# Swapping Side Chains in an Antibody Against Plastocyanin

The target is chloroplastic plastocyanin from *Tetradesmus obliquus*: ANVKLGADSGALVFEPATVTIKAGDSVTWTNNAGFPHNIVFDEDAVPAGVNADALSHDDYLNAPGESYTAKFDTAGEYGYFCEPHQGAGMVGKVIVQ

The starting Fv, with heavy (HC) and light (LC) chains each numbered sequentially: VH: QVQLQESGPGLVKPSETLSLTCTVSGFISRGYGYHWVRQAPGKGLEWLGVIFRSGSTIYNTPFTSRLTISVDTSKNQFSLKLSSVTAADTAVYYCARFKIEEGFHWGQGTLVTVSS VL: EIVLTQSPDFQSVTPKEKVTITCRASQSVGDTLHWYQQKPDQSPKLLIKHATELDSGIPSRFSGSGSGTDFTLTINSLEAEDAATYYCQQIYDLPATFGQGTKLEIK

The predicted pose of the binder on its target:
Amino acid sequence: ANVKLGADSGALVFEPATVTIKAGDSVTWTNNAGFPHNIVFDEDAVPAGVNADALSHDDYLNAPGESYTAKFDTAGEYGYFCEPHQGAGMVGKVIVQ
Amino acid sequence: QVQLQESGPGLVKPSETLSLTCTVSGFISRGYGYHWVRQAPGKGLEWLGVIFRSGSTIYNTPFTSRLTISVDTSKNQFSLKLSSVTAADTAVYYCARFKIEEGFHWGQGTLVTVSS
Amino acid sequence: EIVLTQSPDFQSVTPKEKVTITCRASQSVGDTLHWYQQKPDQSPKLLIKHATELDSGIPSRFSGSGSGTDFTLTINSLEAEDAATYYCQQIYDLPATFGQGTKLEIK
């Protein structure tokens, strides 16, 4: 699955905000607009036993086309957000089936 | 009921480094940003920067060469260092944390005076 | 950087009167504009979040409106304890910025 970091309009969002994948699949986030961005999972917003720190990409994506890819093996819901743009409500979700 | 408390010297000499620590009554959480804001006497509020639990920072542009914000998750503290201070840096310094659902939760503030 | 411009800078008003304070953003912040009240020697206190949502425990005489670039804080039937400085604030995009403040005096 593919997610844009910032919409073409410049809106500070993950696009799409929610993706659904199967266990074992990956998600790729690609820097599009309104950077810098990162992808941070809260330990309270992931399935039990999942290491949120290991899934997170704390370092900022600063250039167009920079990307981060993560694989999701455990079924459940994974909430994440962009730290620089918390104030804009830049949040997303990965649903792993 | 998180509480944030600033601590550090109230008087700093010109050209020296202003150093403050904020202690969080709970723990440093990934869900929040941890911010420093200041207010010169009789003036408005000025955002200085933010640190996240990971150690990632964003600084307000005028301060990028003088400001360092750090975090110690084991002590539930984050800190501010502002180098090469002048009288213009005299202000009440607030620490705060932010989450969009809650807004800023502010510390009580601590006055730092820059004077010979 | 998103500049917030408040109006007026200062207003002296009689108790029970209605007060309107405006905040204009230099670019759209959607509805993510927040209002704070600050009394002397105190930290700022959140009044309104997301332009219109009263924070818990805030009297209903406070209300907020607007979206995009133009926002208003309204205080209906002013009370003496409302004497304070009021700030609008955005953190939609960093750096977070505040309006210059509006000081209200009662009398």

Every structure and binding outcome here is a prediction from a modeled interface, not a measurement.

## 1. HC Ser56→Lys

Problem: Which way, if either, does binding move with HC Ser56→Lys in CDR-H2?

Solution: Predicted binding improves, and this mutant becomes the reference. Serine hydrogen-bonds to the backbone of target Asp58 and rests against target Tyr60. Lysine trades both for a salt bridge with target Asp59. Elsewhere a few contacts fade, while HC Ser29 and Arg30 bond to target Glu43 and HC Lys99 pairs with target Asp42. Better engagement of these acidic residues may explain the gain.

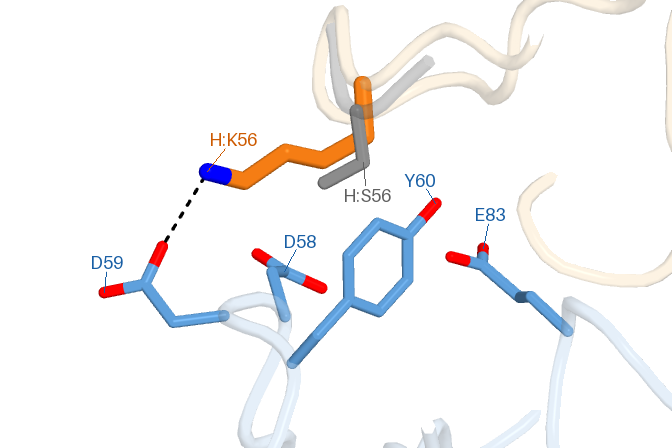
HC Ser56→Lys, with the old side chain gray, the new one orange, and target Asp58, Asp59, Tyr60 and Glu83 blue. Each close-up shows one of several predicted models, with close polar atoms joined by dashes; the text follows the consensus of the predictions, so the two can differ.

## 2. HC Ser29→Arg

Problem: Does HC Ser29→Arg, in CDR-H1, outperform the reference?

Solution: No, predicted binding is on par, so serine stays. Arginine gives up serine's hydrogen bond to target Glu43 and finds no lasting partner. Apparently, adding positive charge near an acidic surface is not enough.

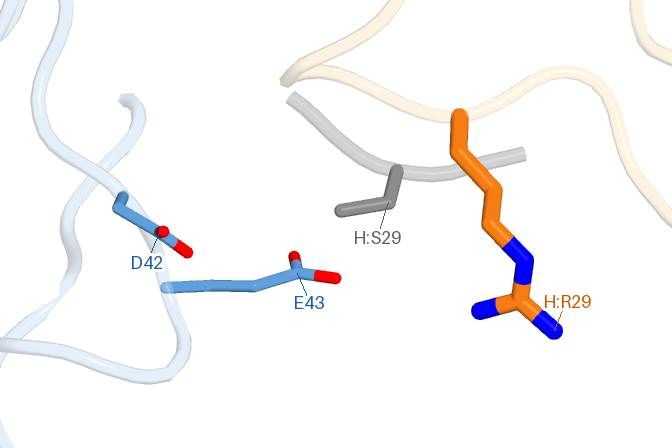
HC Ser29→Arg beside target Asp42 and Glu43.

## 3. HC Ile100→Tyr

Problem: Would HC Ile100→Tyr, in CDR-H3, make binding weaker or stronger?

Solution: Probably neither; the predictions are roughly equal, and the reference stands. Isoleucine lies against target Gln86 and Gly87, with a backbone hydrogen bond to the former. Tyrosine covers target Ala88 and Gly89 instead, seemingly an even trade along the same stretch.

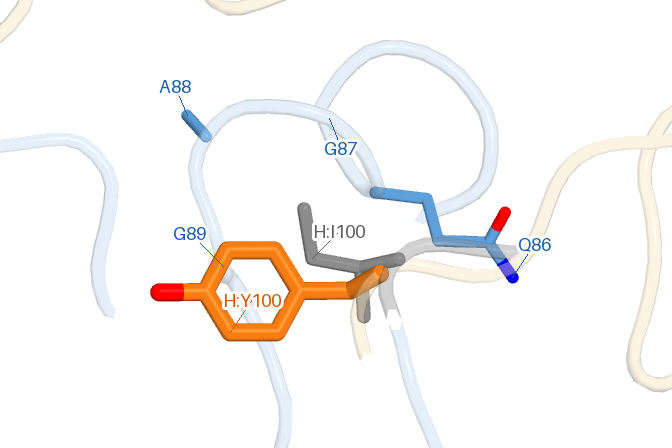
HC Ile100→Tyr with target Gln86 through Gly89.

## 4. HC Gly31→Tyr

Problem: In which direction, if any, does HC Gly31→Tyr in CDR-H1 shift binding?

Solution: No clear shift is predicted, and we keep glycine. Where glycine only grazes the target, tyrosine hydrogen-bonds to target Asp42 and Asp44 and, through its backbone, to target Gln86. However, HC Ser29 and Arg30 lose their bonds to target Glu43, and HC Lys99 loses its salt bridge. The gains and losses plausibly cancel.

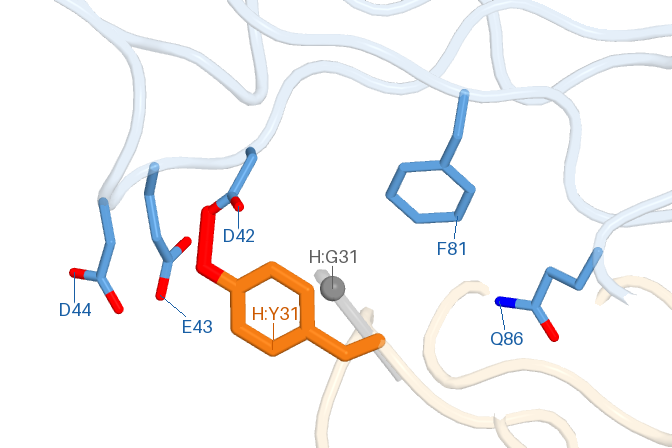
HC Gly31→Tyr among target Asp42, Glu43, Asp44, Phe81 and Gln86.

## 5. HC Lys56→Asn and Glu101→Arg, LC Thr32→Ser and Ile91→Thr

Problem: Does combining HC Lys56→Asn (CDR-H2), HC Glu101→Arg (CDR-H3), LC Thr32→Ser (CDR-L1) and LC Ile91→Thr (CDR-L3) beat the reference?

Solution: No, it is predicted to underperform, and the set is dropped. HC Asn56 exchanges the salt bridge to target Asp59 for contacts with target Asp58, Tyr60 and Glu83. HC Arg101 has no stable partner, where glutamate brushed target Gln86. LC Ser32 loses threonine's hold on target Gly87 and Ala88, and LC position 91 remains marginal. HC Phe98 and Ile100 also come away from target Gly87. That loosening may be the cost, but we cannot assign it to one swap.

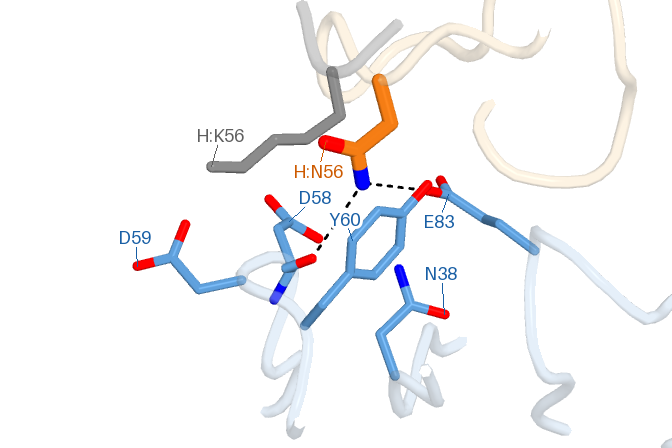
HC Lys56→Asn with target Asn38, Asp58, Asp59, Tyr60 and Glu83.

## 6. HC Phe98→Asn

Problem: Should we expect weaker or stronger binding from HC Phe98→Asn in CDR-H3?

Solution: Predicted binding is about equal, so phenylalanine remains. Its ring sits against target Gly87, whereas asparagine hydrogen-bonds to target Gln86. Elsewhere, bonds to target Glu83 appear as bonds to target Asp42 and Glu43 disappear, suggesting a different arrangement of similar worth.

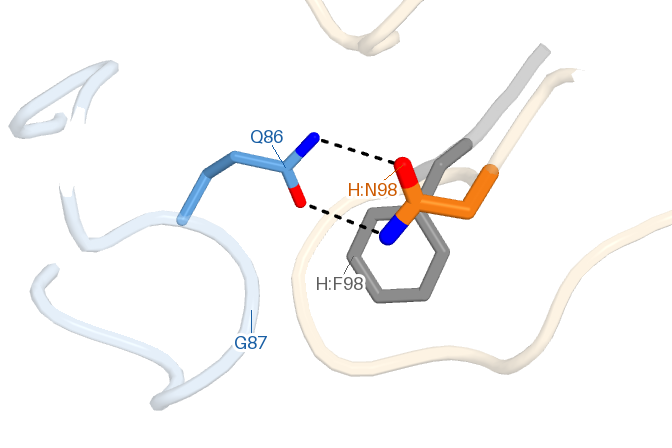
HC Phe98→Asn next to target Gln86 and Gly87.

## 7. LC Thr32→Ser

Problem: How does binding respond to LC Thr32→Ser alone?

Solution: Computed binding holds level, and the reference is unchanged. Serine keeps the hydrogen bond to the backbone of target Gly87 but loses the packing against target Ala88. Threonine's extra methyl group therefore seems to contribute little.

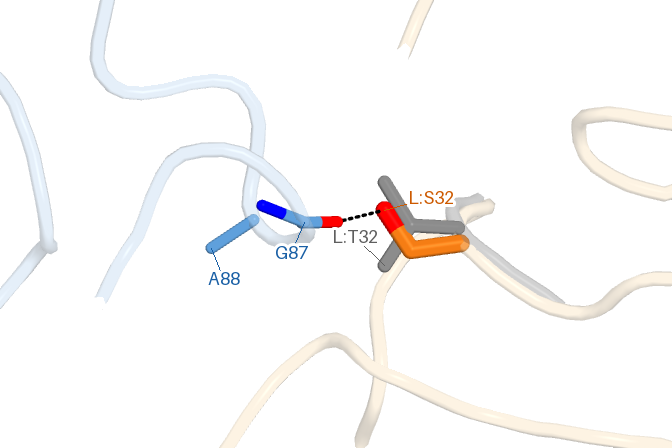
LC Thr32→Ser beside target Gly87 and Ala88.

## 8. HC Arg30→Tyr

Problem: Can we say that HC Arg30→Tyr, in CDR-H1, outperforms the reference?

Solution: No, predicted binding is weaker, and arginine stays. Arginine forms salt bridges with target Asp53 and Asp58, lies along target Val40, and bonds through its backbone to target Glu43. Tyrosine merely leans on target Val40 and Phe81. A neutral ring apparently cannot replace a positive charge shared between two carboxylates.

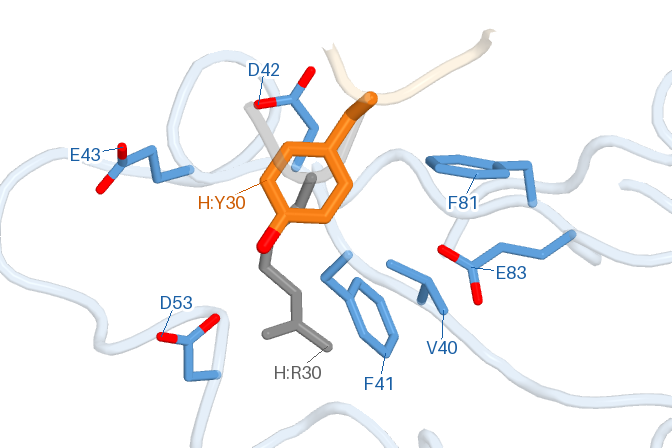
HC Arg30→Tyr amid target Val40, Glu43, Asp53 and Phe81.

## 9. LC Thr32→Asn

Problem: Would the LC Thr32→Asn mutant bind more weakly or more strongly?

Solution: Slightly more weakly, by prediction, so we retain threonine. Asparagine preserves the packing against target Ala88 but loses the hydrogen bond to the backbone of target Gly87. Serine alone does the reverse at no evident cost, which suggests that the bond matters more than the packing in this setting.

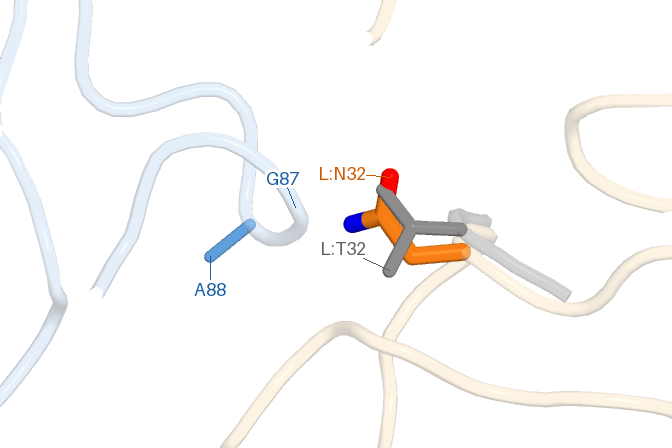
LC Thr32→Asn beside target Gly87 and Ala88.

## 10. HC Phe52→Tyr

Problem: Which way, if either, does HC Phe52→Tyr in CDR-H2 move binding?

Solution: Predicted binding hardly moves, and the swap is set aside. Both rings rest on target Glu83, and tyrosine adds a hydrogen bond to its backbone. Meanwhile, HC Ile58 slips off target Pro84. That loss, or the cost of stripping water from the hydroxyl, may offset the new bond.

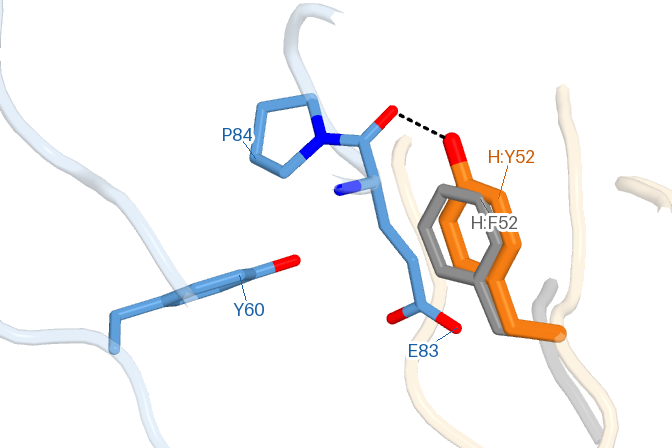
HC Phe52→Tyr with target Tyr60, Glu83 and Pro84.

## 11. HC Lys56→Asn

Problem: Does HC Lys56→Asn by itself outperform the reference?

Solution: Yes, it is predicted to bind better and becomes the new reference. The salt bridge to target Asp59 goes, but asparagine recovers the original serine's contacts with target Tyr60 and the backbone of target Asp58. It also hydrogen-bonds to target Glu83, as HC Ser54 now does. This network may be why the short amide surpasses both lysine and serine. The setback in mutant 5 thus probably arises from the other swaps or from their combination with this one.

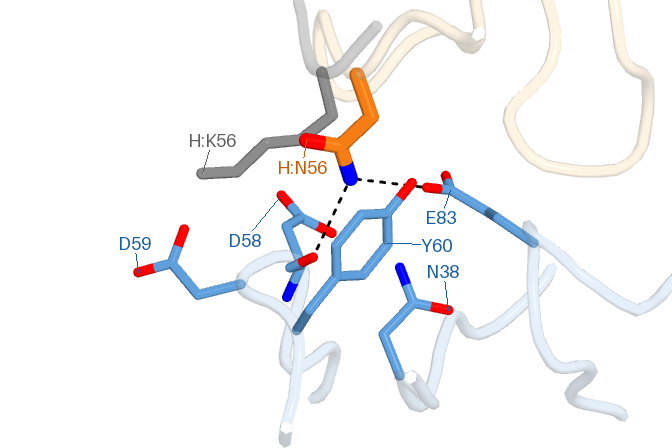
HC Lys56→Asn among target Asn38, Asp58, Asp59, Tyr60 and Glu83.

## 12. HC Ile100→Phe and Glu101→Asp, LC Thr32→Asn and Ile91→Thr

Problem: Would HC Ile100→Phe, HC Glu101→Asp, LC Thr32→Asn and LC Ile91→Thr together weaken or strengthen binding?

Solution: Stronger binding is predicted, and all four enter the reference. HC Phe100 extends isoleucine's contact with target Gly87 across target Ala88 and Gly89. LC Thr91 keeps the packing against target Gly87, adds a hydrogen bond to its backbone, and bonds backbone to backbone with target Ala88. LC Asn32 settles against that alanine, which threonine only skimmed. HC position 101 has no persistent contact before or after.

Small target residues leave their backbone accessible, which plausibly suits a flat ring and a short hydroxyl side chain. Still, no single swap can take the credit, and LC Thr32→Asn alone is slightly unfavorable in mutant 9.

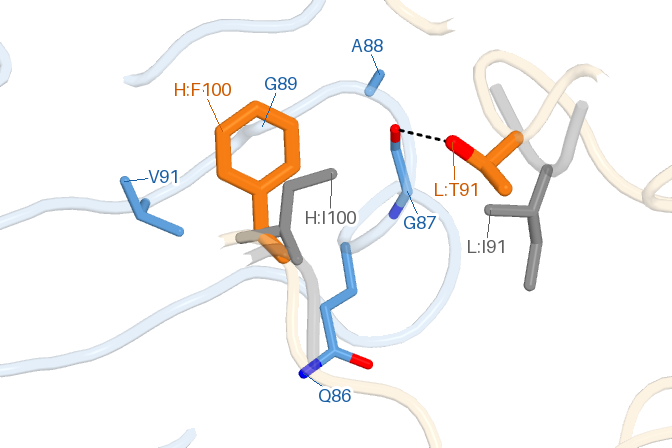
HC Ile100→Phe and LC Ile91→Thr with target Gln86 through Gly89 and target Val91.

## 13. HC Phe52→Tyr

Problem: On this new reference, in which direction, if any, does HC Phe52→Tyr shift binding?

Solution: Predicted binding is again about the same, so phenylalanine stays. Tyrosine keeps the ring contact with target Glu83 and adds the same bond to its backbone, while HC Phe100 shifts from target Ala88 toward target Gln86. In two settings, then, the extra hydrogen bond brings no evident benefit.

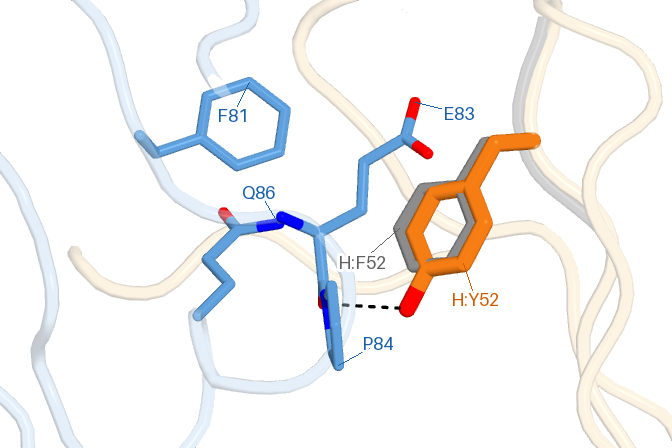
HC Phe52→Tyr near target Phe81, Glu83, Pro84 and Gln86.

## 14. HC Arg30→Lys

Problem: Is it fair to say that HC Arg30→Lys outperforms the reference?

Solution: No, it underperforms in the prediction, and we keep arginine. Lysine retains the salt bridges to target Asp53 and Asp58, the backbone bond to target Glu43 and the contact with target Val40. It no longer fits closely against target Glu43 and Asp53, however, and HC Asn56 leaves target Tyr60. Together with the tyrosine mutant, this suggests that arginine's broad, flat guanidinium group matters for its shape as well as its charge.

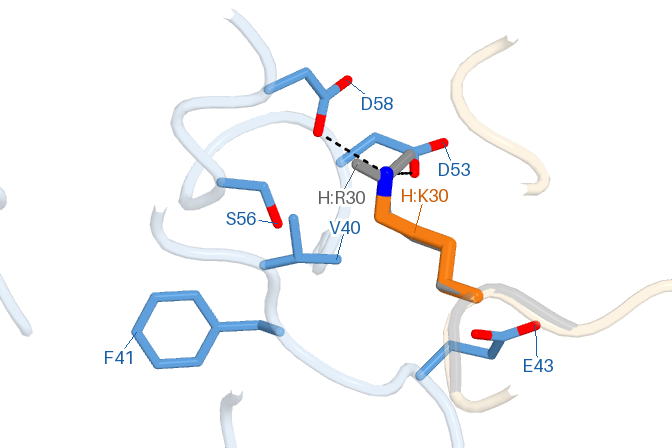
HC Arg30→Lys amid target Val40, Glu43, Asp53 and Asp58.

## What the predictions favor

The best design is mutant 12, predicted to bind far better than the start, with a confidently modeled interface. It carries HC Ser56→Asn, Ile100→Phe and Glu101→Asp, plus LC Thr32→Asn and Ile91→Thr.

Its sequence: VH: QVQLQESGPGLVKPSETLSLTCTVSGFISRGYGYHWVRQAPGKGLEWLGVIFRSGNTIYNTPFTSRLTISVDTSKNQFSLKLSSVTAADTAVYYCARFKFDEGFHWGQGTLVTVSS VL: EIVLTQSPDFQSVTPKEKVTITCRASQSVGDNLHWYQQKPDQSPKLLIKHATELDSGIPSRFSGSGSGTDFTLTINSLEAEDAATYYCQQTYDLPATFGQGTKLEIK

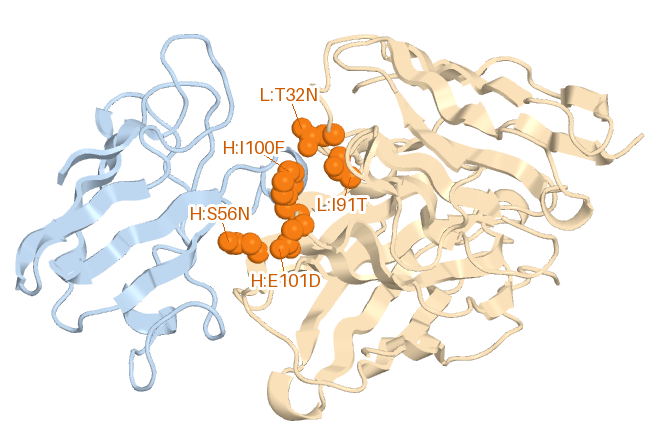
The final complex, with the target pale blue, the binder pale orange, and side chains that differ from the start as orange spheres.

On the target's acidic surface, the predictions favor arginine at HC position 30, bridging target Asp53 and Asp58, and a short amide at HC position 56, linking target Asp58, Tyr60 and Glu83. HC Arg53 and Lys99 add salt bridges to target Glu43 and Asp42, respectively.

Over target Gly87 through Gly89, they favor an aromatic ring at HC position 100 and a small hydroxyl side chain at LC position 91, though only as part of a set with HC Asp101 and LC Asn32. Phenylalanine suffices at HC positions 52 and 98.

The predictions argue against replacing HC Arg30, even with lysine, and mildly against giving up the hydrogen bond at LC position 32 in isolation. They offer no reward for an unpartnered positive charge or for new hydrogen bonds that displace existing contacts.